An exposed β-strand poses a double chemical problem: a partner must satisfy its backbone hydrogen bonds while fitting the side chains around it. At this site, on a dihydroneopterin aldolase/epimerase domain-containing protein from a Rhodospirillaceae bacterium, those side chains mix greasy surfaces with charged ones. The binder is a 69-residue minibinder. All structures and binding effects described here are computed, and none is measured.

Target sequence: MVCSSKVTIKDLSLEADIGSCNSKDNMQLVHLLDLSLVIDPSLVLIKNDGMELVFDYDPLIAKILQLSGECHYDTQERLLTRIIHACAGHAEIQRVTVNLRKTPVVNDGFLGLEVTVDNKYLDELRLAS

Starting binder sequence: GEIDINIYGPPSEEEVLRIIEELVEAMNGRVVSVTKSEDEEDVIYNVFALMYTPRGPRLWRLRVRVPKQ

This is the structural model for those sequences.
Amino acid sequence: MVCSSKVTIKDLSLEADIGSCNSKDNMQLVHLLDLSLVIDPSLVLIKNDGMELVFDYDPLIAKILQLSGECHYDTQERLLTRIIHACAGHAEIQRVTVNLRKTPVVNDGFLGLEVTVDNKYLDELRLAS
Amino acid sequence: GEIDINIYGPPSEEEVLRIIEELVEAMNGRVVSVTKSEDEEDVIYNVFALMYTPRGPRLWRLRVRVPKQ
């Protein structure tokens, strides 16, 4: 059995301009992100107390927020792809699950897309950069 | 390689196919084929796509799950 560690971020609100929201009389859509990052357990089960010994995800969160507000996106798929690419910039990450969704939709529900990529895909992205 | 995708909300099949195309294009690829199957809970779209990499095009399988009504 392989030991694994996961960092999760849930219900992160993104200031994103996605798609054609043309209604002036409707409530404004909220875009939410769940992010799950599989990392090496050695970055969690540390021997001494120190920030240099763990995966510092704060720069990644900052980058994601920057990307979400950077420009207009015609599609959720484009922003989601850019988020995966940002995750690939951190070699510590072995597997990424990104869930990008919007609310409210029909009956106050969510409409969204969840994509999981592993190190095979992430390594391809790392070679390209 | 293989990429797992879940689409939720009440999308039509037309919307699912658009999402697939847009995601593949965003990932610098092109859809080769889409086949449809299902189980008790989901409609399953098995997508084969050519993803362009520095080493040339690579074939990737995307497994897209959409919950049934």
């Amino acid at each position: 059995m392989v030991c694994s560690s996961k960092v999760t971020i849930k219900d992160l609100s993104l200031e994103a301009d996605i798609g054609s929201c043309n209604s002036k009389d409707n409530m404004q859509l909220v875009h939410l992100l769940d992010l799950s990052l599989v990392i090496d357990p050695s970055l969690v089960l540390i021997k001494n107390d120190g920030m240099e010994l763990v995966f510092d995800y704060d720069p990644l969160i900052a980058k994601i927020l920057q990307l979400s507000g950077e420009c207009h996106y015609d599609t959720q798929e484009r922003l989601l792809t850019r988020i995966i690419h940002a995750c690939a910039g951190h070699a510590e990450i072995q597997r990424v699950t990104v869930n990008l969704r919007k609310t409210p939709v029909v009956n106050d529900g969510f409409l969204g897309l969840e994509v999981t990529v592993d190190n095979k895909y992430l390594d391809e992205l790392r070679l390209a950069s | 390689g293989e990429i797992d995708i879940n689409i939720y909300g009440p999308p039509s099949e037309e919307e699912v196919l658009r999402i697939i195309e847009e995601l593949v294009e965003a990932m610098n690829g092109r859809v080769v084929s889409v086949t449809k199957s299902e189980d008790e809970e989901d409609v399953i779209y098995n997508v084969f796509a050519l993803m362009y990499t520095p080493r040339g095009p690579r074939l990737w399988r995307l497994r897209v799950r959409v919950p049934k009504q």

The binder's first strand pairs with the target's strand at G112, E114 and T116. Its first helix lies against the target's E77, R78 and T81, while a loop and its fourth strand reach the target helix running from K120 to A128. Each round edits the best design so far, the incumbent, and is judged against it.

Round 1 makes E22V in the binder's first helix, and predicted affinity falls. The glutamate rests against the target's T75 and E77, despite sharing a charge with E77. Valine removes that repulsion, but the complex has no reliable pose. Its shorter reach or poor helix propensity may be responsible.

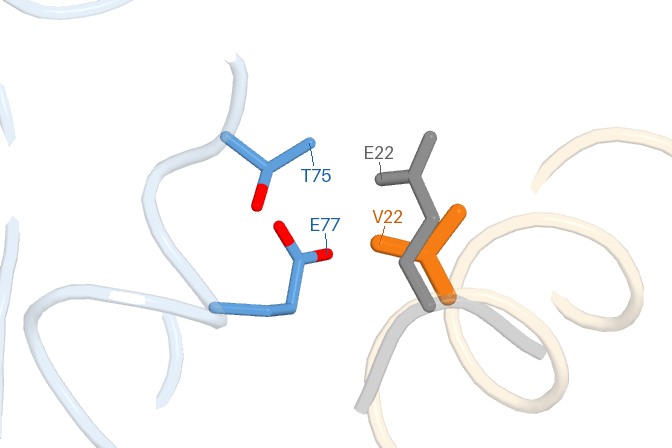
E22V beside the target's T75 and E77, with the old side chain gray, the new one orange and target residues blue. Only one of the repeated predictions is pictured each time, with dashes for its possible hydrogen bonds; the text goes by what most predictions agree on, which may be fewer bonds.

Round 2 tries R58P in the fourth strand, and computed binding stays about level. The binder loses its salt bridges from R58 and R55 to the target's E124, and proline makes no lasting contact. These exposed charge pairs apparently contribute little.

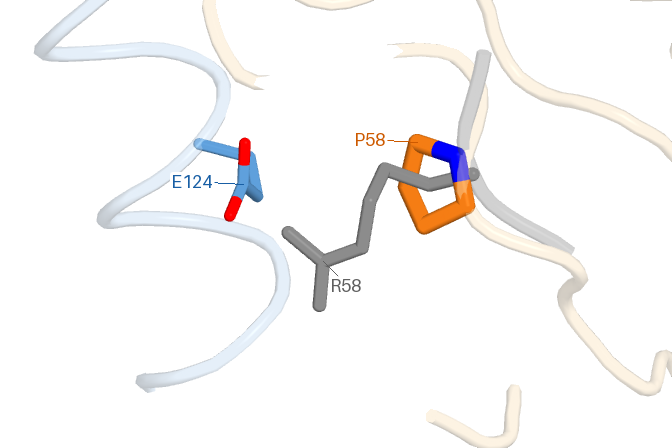
R58P near the target's E124.

Round 3, I3H in the first strand, underperforms in silico. Isoleucine lies against the target's V117 and Y121, whereas the histidine variant cannot be placed with confidence. A polar ring probably suits this hydrophobic patch poorly.

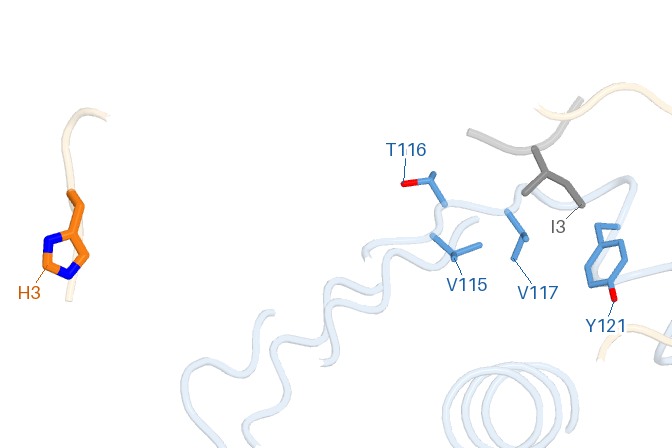
I3H laid onto the earlier design's pose, near the target's V117 and Y121.

Round 4 combines I3W/A26Y and is predicted to weaken binding. Large aromatics replace the isoleucine beside the target's V117 and Y121 and the helical alanine beside its R78 and T81. The pose becomes uncertain. Crowding is plausible, but neither edit can be singled out.

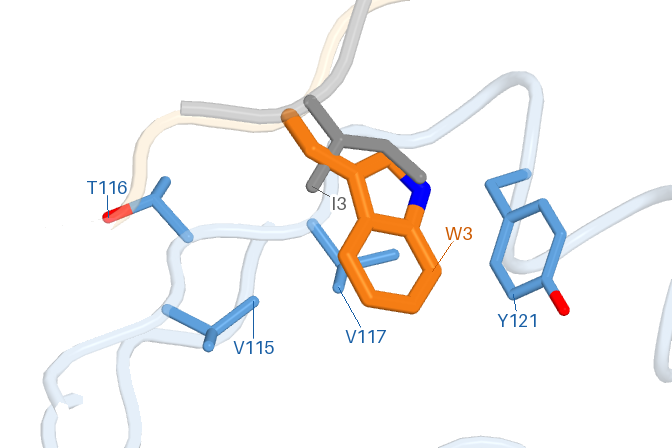
I3W near the target's V117 and Y121.

In round 5, L23R, computed binding goes down. This leucine of the first helix touches the target's E77. Arginine could in principle pair with that acid, yet no dependable complex emerges, perhaps because its charge would be partly buried.

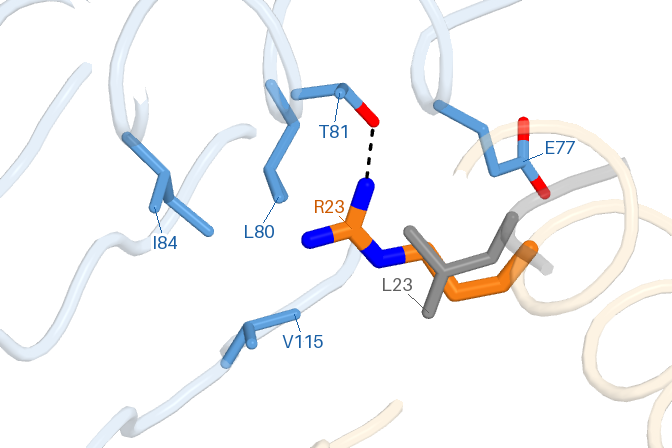
L23R among the target's E77, L80, T81 and V115.

Round 6 makes I5V in the first strand, and predicted affinity rises sharply. Valine keeps the contact with the target's V115, which the binder's L23 now reaches too. Removing one methylene while keeping the β-branch may let strand and helix settle more closely around V115. This variant becomes the incumbent.

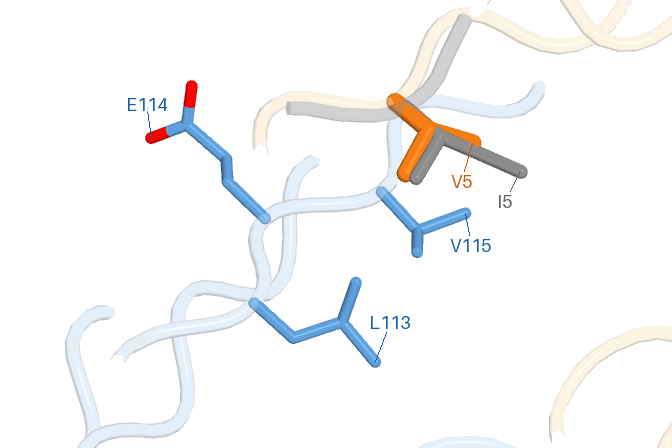
I5V beside the target's L113, E114 and V115.

Round 7, Y8F in the same strand, leaves predicted affinity about where it was. Both residues touch the target's G112 and hydrogen-bond to its backbone, and phenylalanine also meets its N99, R101 and L113. Elsewhere, the binder's L23 gains the target's L113 while R55 loses its L127. The hydroxyl seems dispensable here, but the edit is not kept.

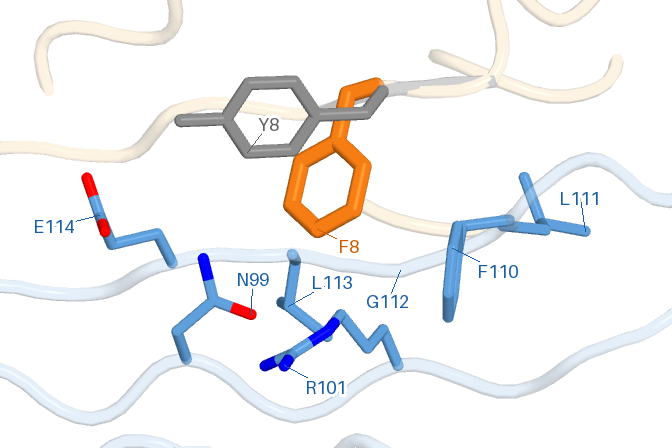
Y8F near the target's N99, R101, G112 and L113.

With D4N in round 8, the design underperforms in silico. Either side chain leaves this first-strand position hydrogen-bonded, backbone to backbone, with the target's T116. The contacts do not explain the loss.

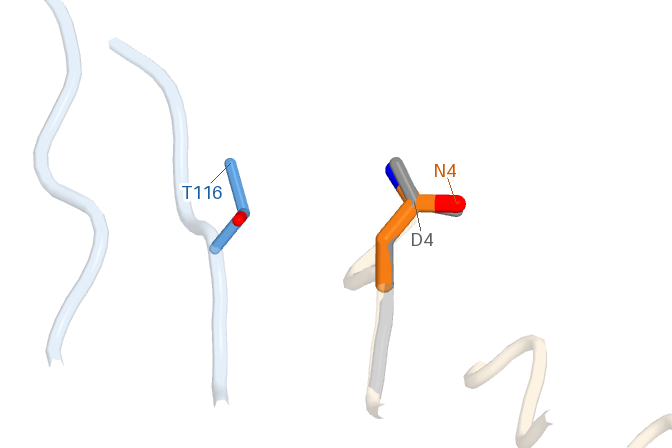
D4N opposite the target's T116.

Round 9 makes I7M, also in the first strand, and computed binding drops steeply. Methionine still touches the target's L113, and the binder's Y8 even gains a contact with its R101, so the contacts offer no clear cause. A flexible, unbranched chain may support the strand less well than isoleucine.

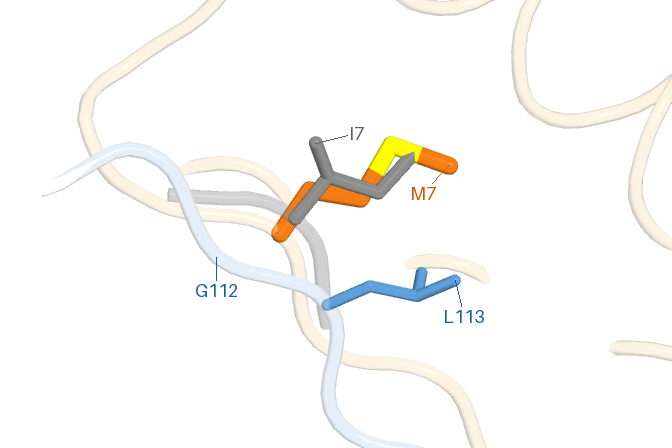
I7M beside the target's G112 and L113.

Round 10 joins I19L/E22V in the first helix and is predicted to weaken binding greatly. In the incumbent, I19 only grazes the target's E77 and L113, while E22 lies against its T75 and E77. The variant has no trustworthy pose. E22V was already unfavorable alone, on an earlier incumbent, so the share due to I19L is unknown.

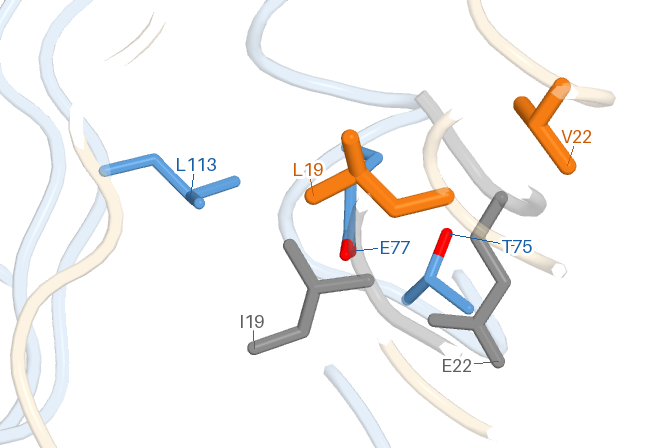
I19L/E22V near the target's T75, E77 and L113.

In round 11, I3L, predicted affinity falls a long way. Leucine matches isoleucine in size and greasiness, yet the packing on the target's V117 and Y121 gives way to an uncertain pose. Together with the histidine and tryptophan variants, this suggests that the position depends on isoleucine's β-branched shape.

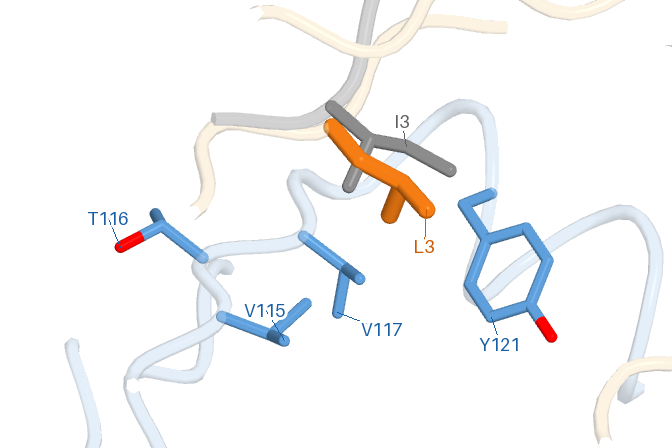
I3L near the target's V117 and Y121.

Round 12, W60M in the fourth strand, underperforms heavily in silico. Tryptophan spans the target's K120 and Y121, but methionine reaches only Y121, and the binder's L23 loses the target's V115. The broad indole likely covers this helix and steadies the neighboring packing.

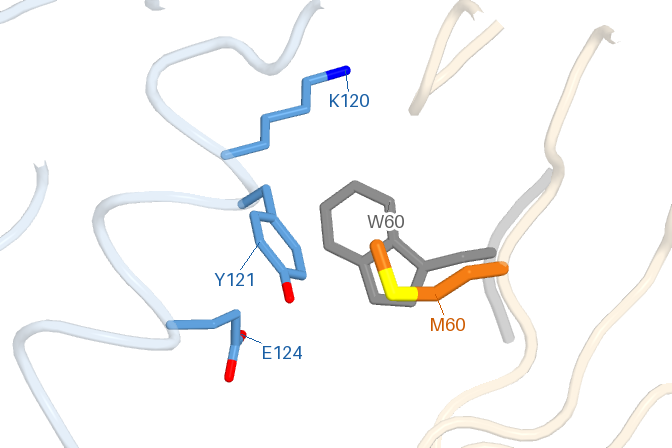
W60M near the target's K120, Y121 and E124.

Round 13 makes L23I/R58D, and computed binding goes far down. The leucine had touched the target's E77 and V115, and the arginine had paired with its E124; now the binder's placement is unresolved. Isoleucine changes the branching within a helix, and aspartate could repel E124, but the two effects cannot be separated.

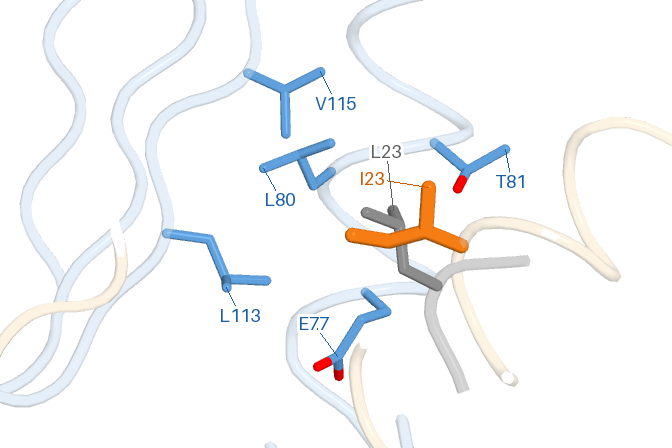
L23I among the target's E77, L113 and V115.

Round 14, P11L/A26E, outperforms the incumbent in silico. In the loop after the first strand, leucine sits against the target's L111, which proline only brushed. In the helix, alanine touched just the target's E77, whereas glutamate also reaches its T81 and R78, forming a salt bridge with the latter. The binder's Y8 gains the target's R101 and F110, and P10 gains its V105. Meanwhile, the binder's E22 leaves the target's T75, and the R55 bridge to its E124 is lost. Wider coverage may explain the gain, though neither edit is tested alone. Both are carried forward.

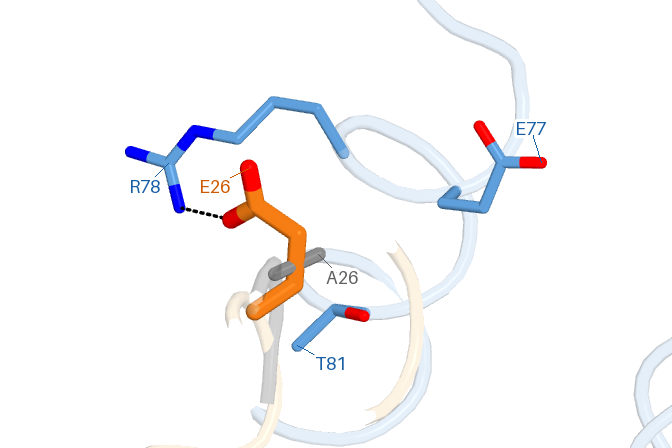
A26E beside the target's E77, R78 and T81.

Round 15 tries R58W, with no real change in computed binding. Arginine by now barely reaches the target's E124, and tryptophan does no more. As with proline, the inference is that this position carries little of the interface.

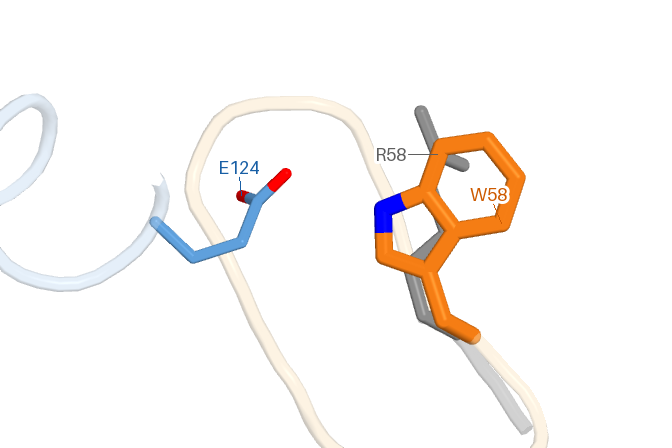
R58W near the target's E124.

In round 16, V5T is predicted to weaken binding. Threonine keeps valine's shape but trades a methyl for a hydroxyl. Packing on the target's V115 fades to glancing contact with its L113, E114 and V115, suggesting that this spot needs a nonpolar group as well as the appropriate size.

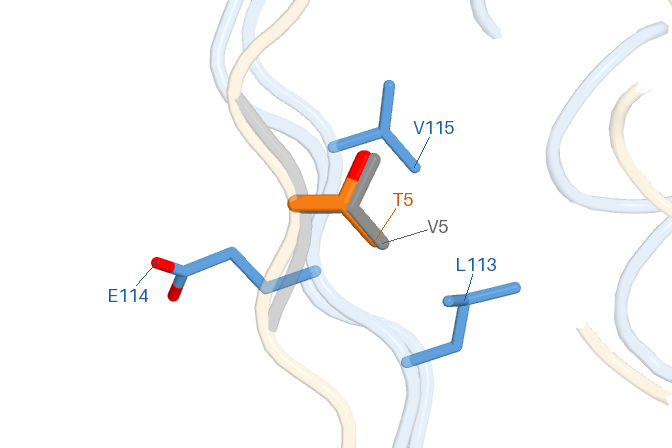
V5T beside the target's L113, E114 and V115.

Round 17 makes E26Q/P54D, and predicted affinity holds roughly steady, so the incumbent stays. Glutamine still touches the target's E77, R78 and T81, without the salt bridge. In the loop, proline lay against the target's L127 and A128, while aspartate only skims A128. The binder's E22 gains a hydrogen bond to the target's T75 and no longer crowds the charge of its E77, while the binder's Y8 and T53 lose the target's F110 and E124, respectively. Reach may matter more than charge at position 26, though gains and losses could be cancelling.

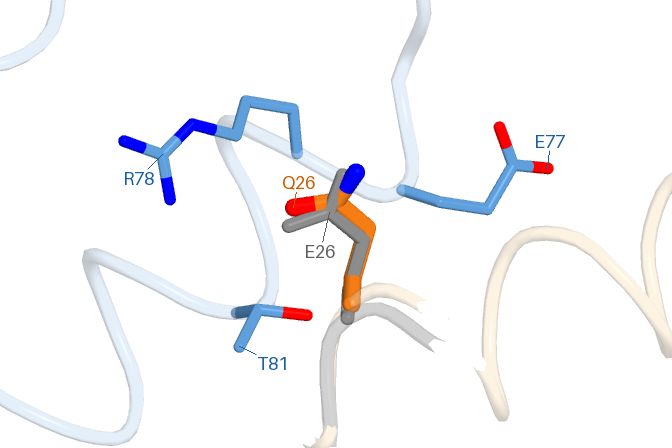
E26Q beside the target's E77, R78 and T81.

With I7E in round 18, predicted affinity plunges. Isoleucine's contact with the target's L113 is replaced by no credible pose at all. Burying a carboxylate against leucine is probably costly, and glutamate, like methionine, lacks the β-branch.

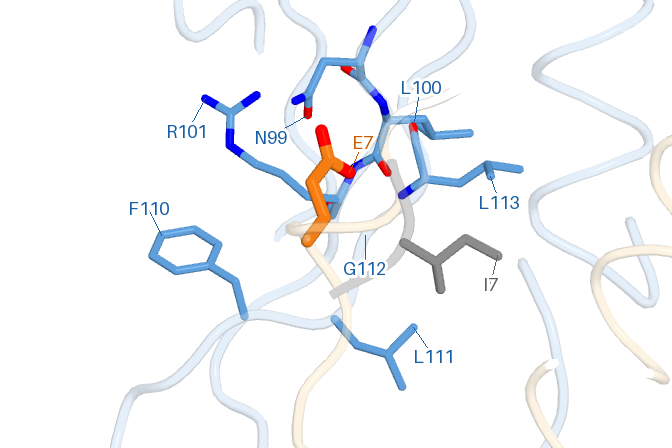
I7E laid onto the earlier design's pose, near the target's G112 and L113.

The best design overall is the one from round 14, carrying I5V/P11L/A26E. It is predicted to bind far better than the start, and its interface is modelled with confidence.

Final binder sequence: GEIDVNIYGPLSEEEVLRIIEELVEEMNGRVVSVTKSEDEEDVIYNVFALMYTPRGPRLWRLRVRVPKQ

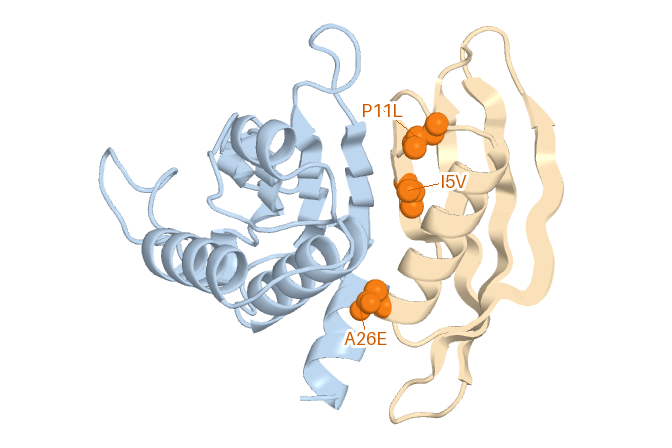
The final complex, with the target pale blue, the binder pale orange and side chains that differ from the start as orange spheres.

The predictions favor a binder strand paired with the target's G112, E114 and T116 and lined with nonpolar, β-branched side chains: I3 against the target's V117 and Y121, the smaller V5 against its V115, and I7 against its L113. Polar or charged replacements fare poorly along this row, as do leucine at position 3 and methionine at position 7. Aspartate is preferred to asparagine at position 4, and either tyrosine or phenylalanine serves at position 8.

Around that strand, the predictions favor the binder's L23 near the target's V115 and a broad aromatic, W60, across its K120 and Y121. They also favor, as a pair, leucine at position 11 and a long polar side chain at position 26, facing the target's L111 and R78, respectively. Valine at position 22, arginine at 23 and methionine at 60 are best avoided. Salt bridges to the target's E124 appear optional, and the computed preference is above all for a close nonpolar fit along the paired strands.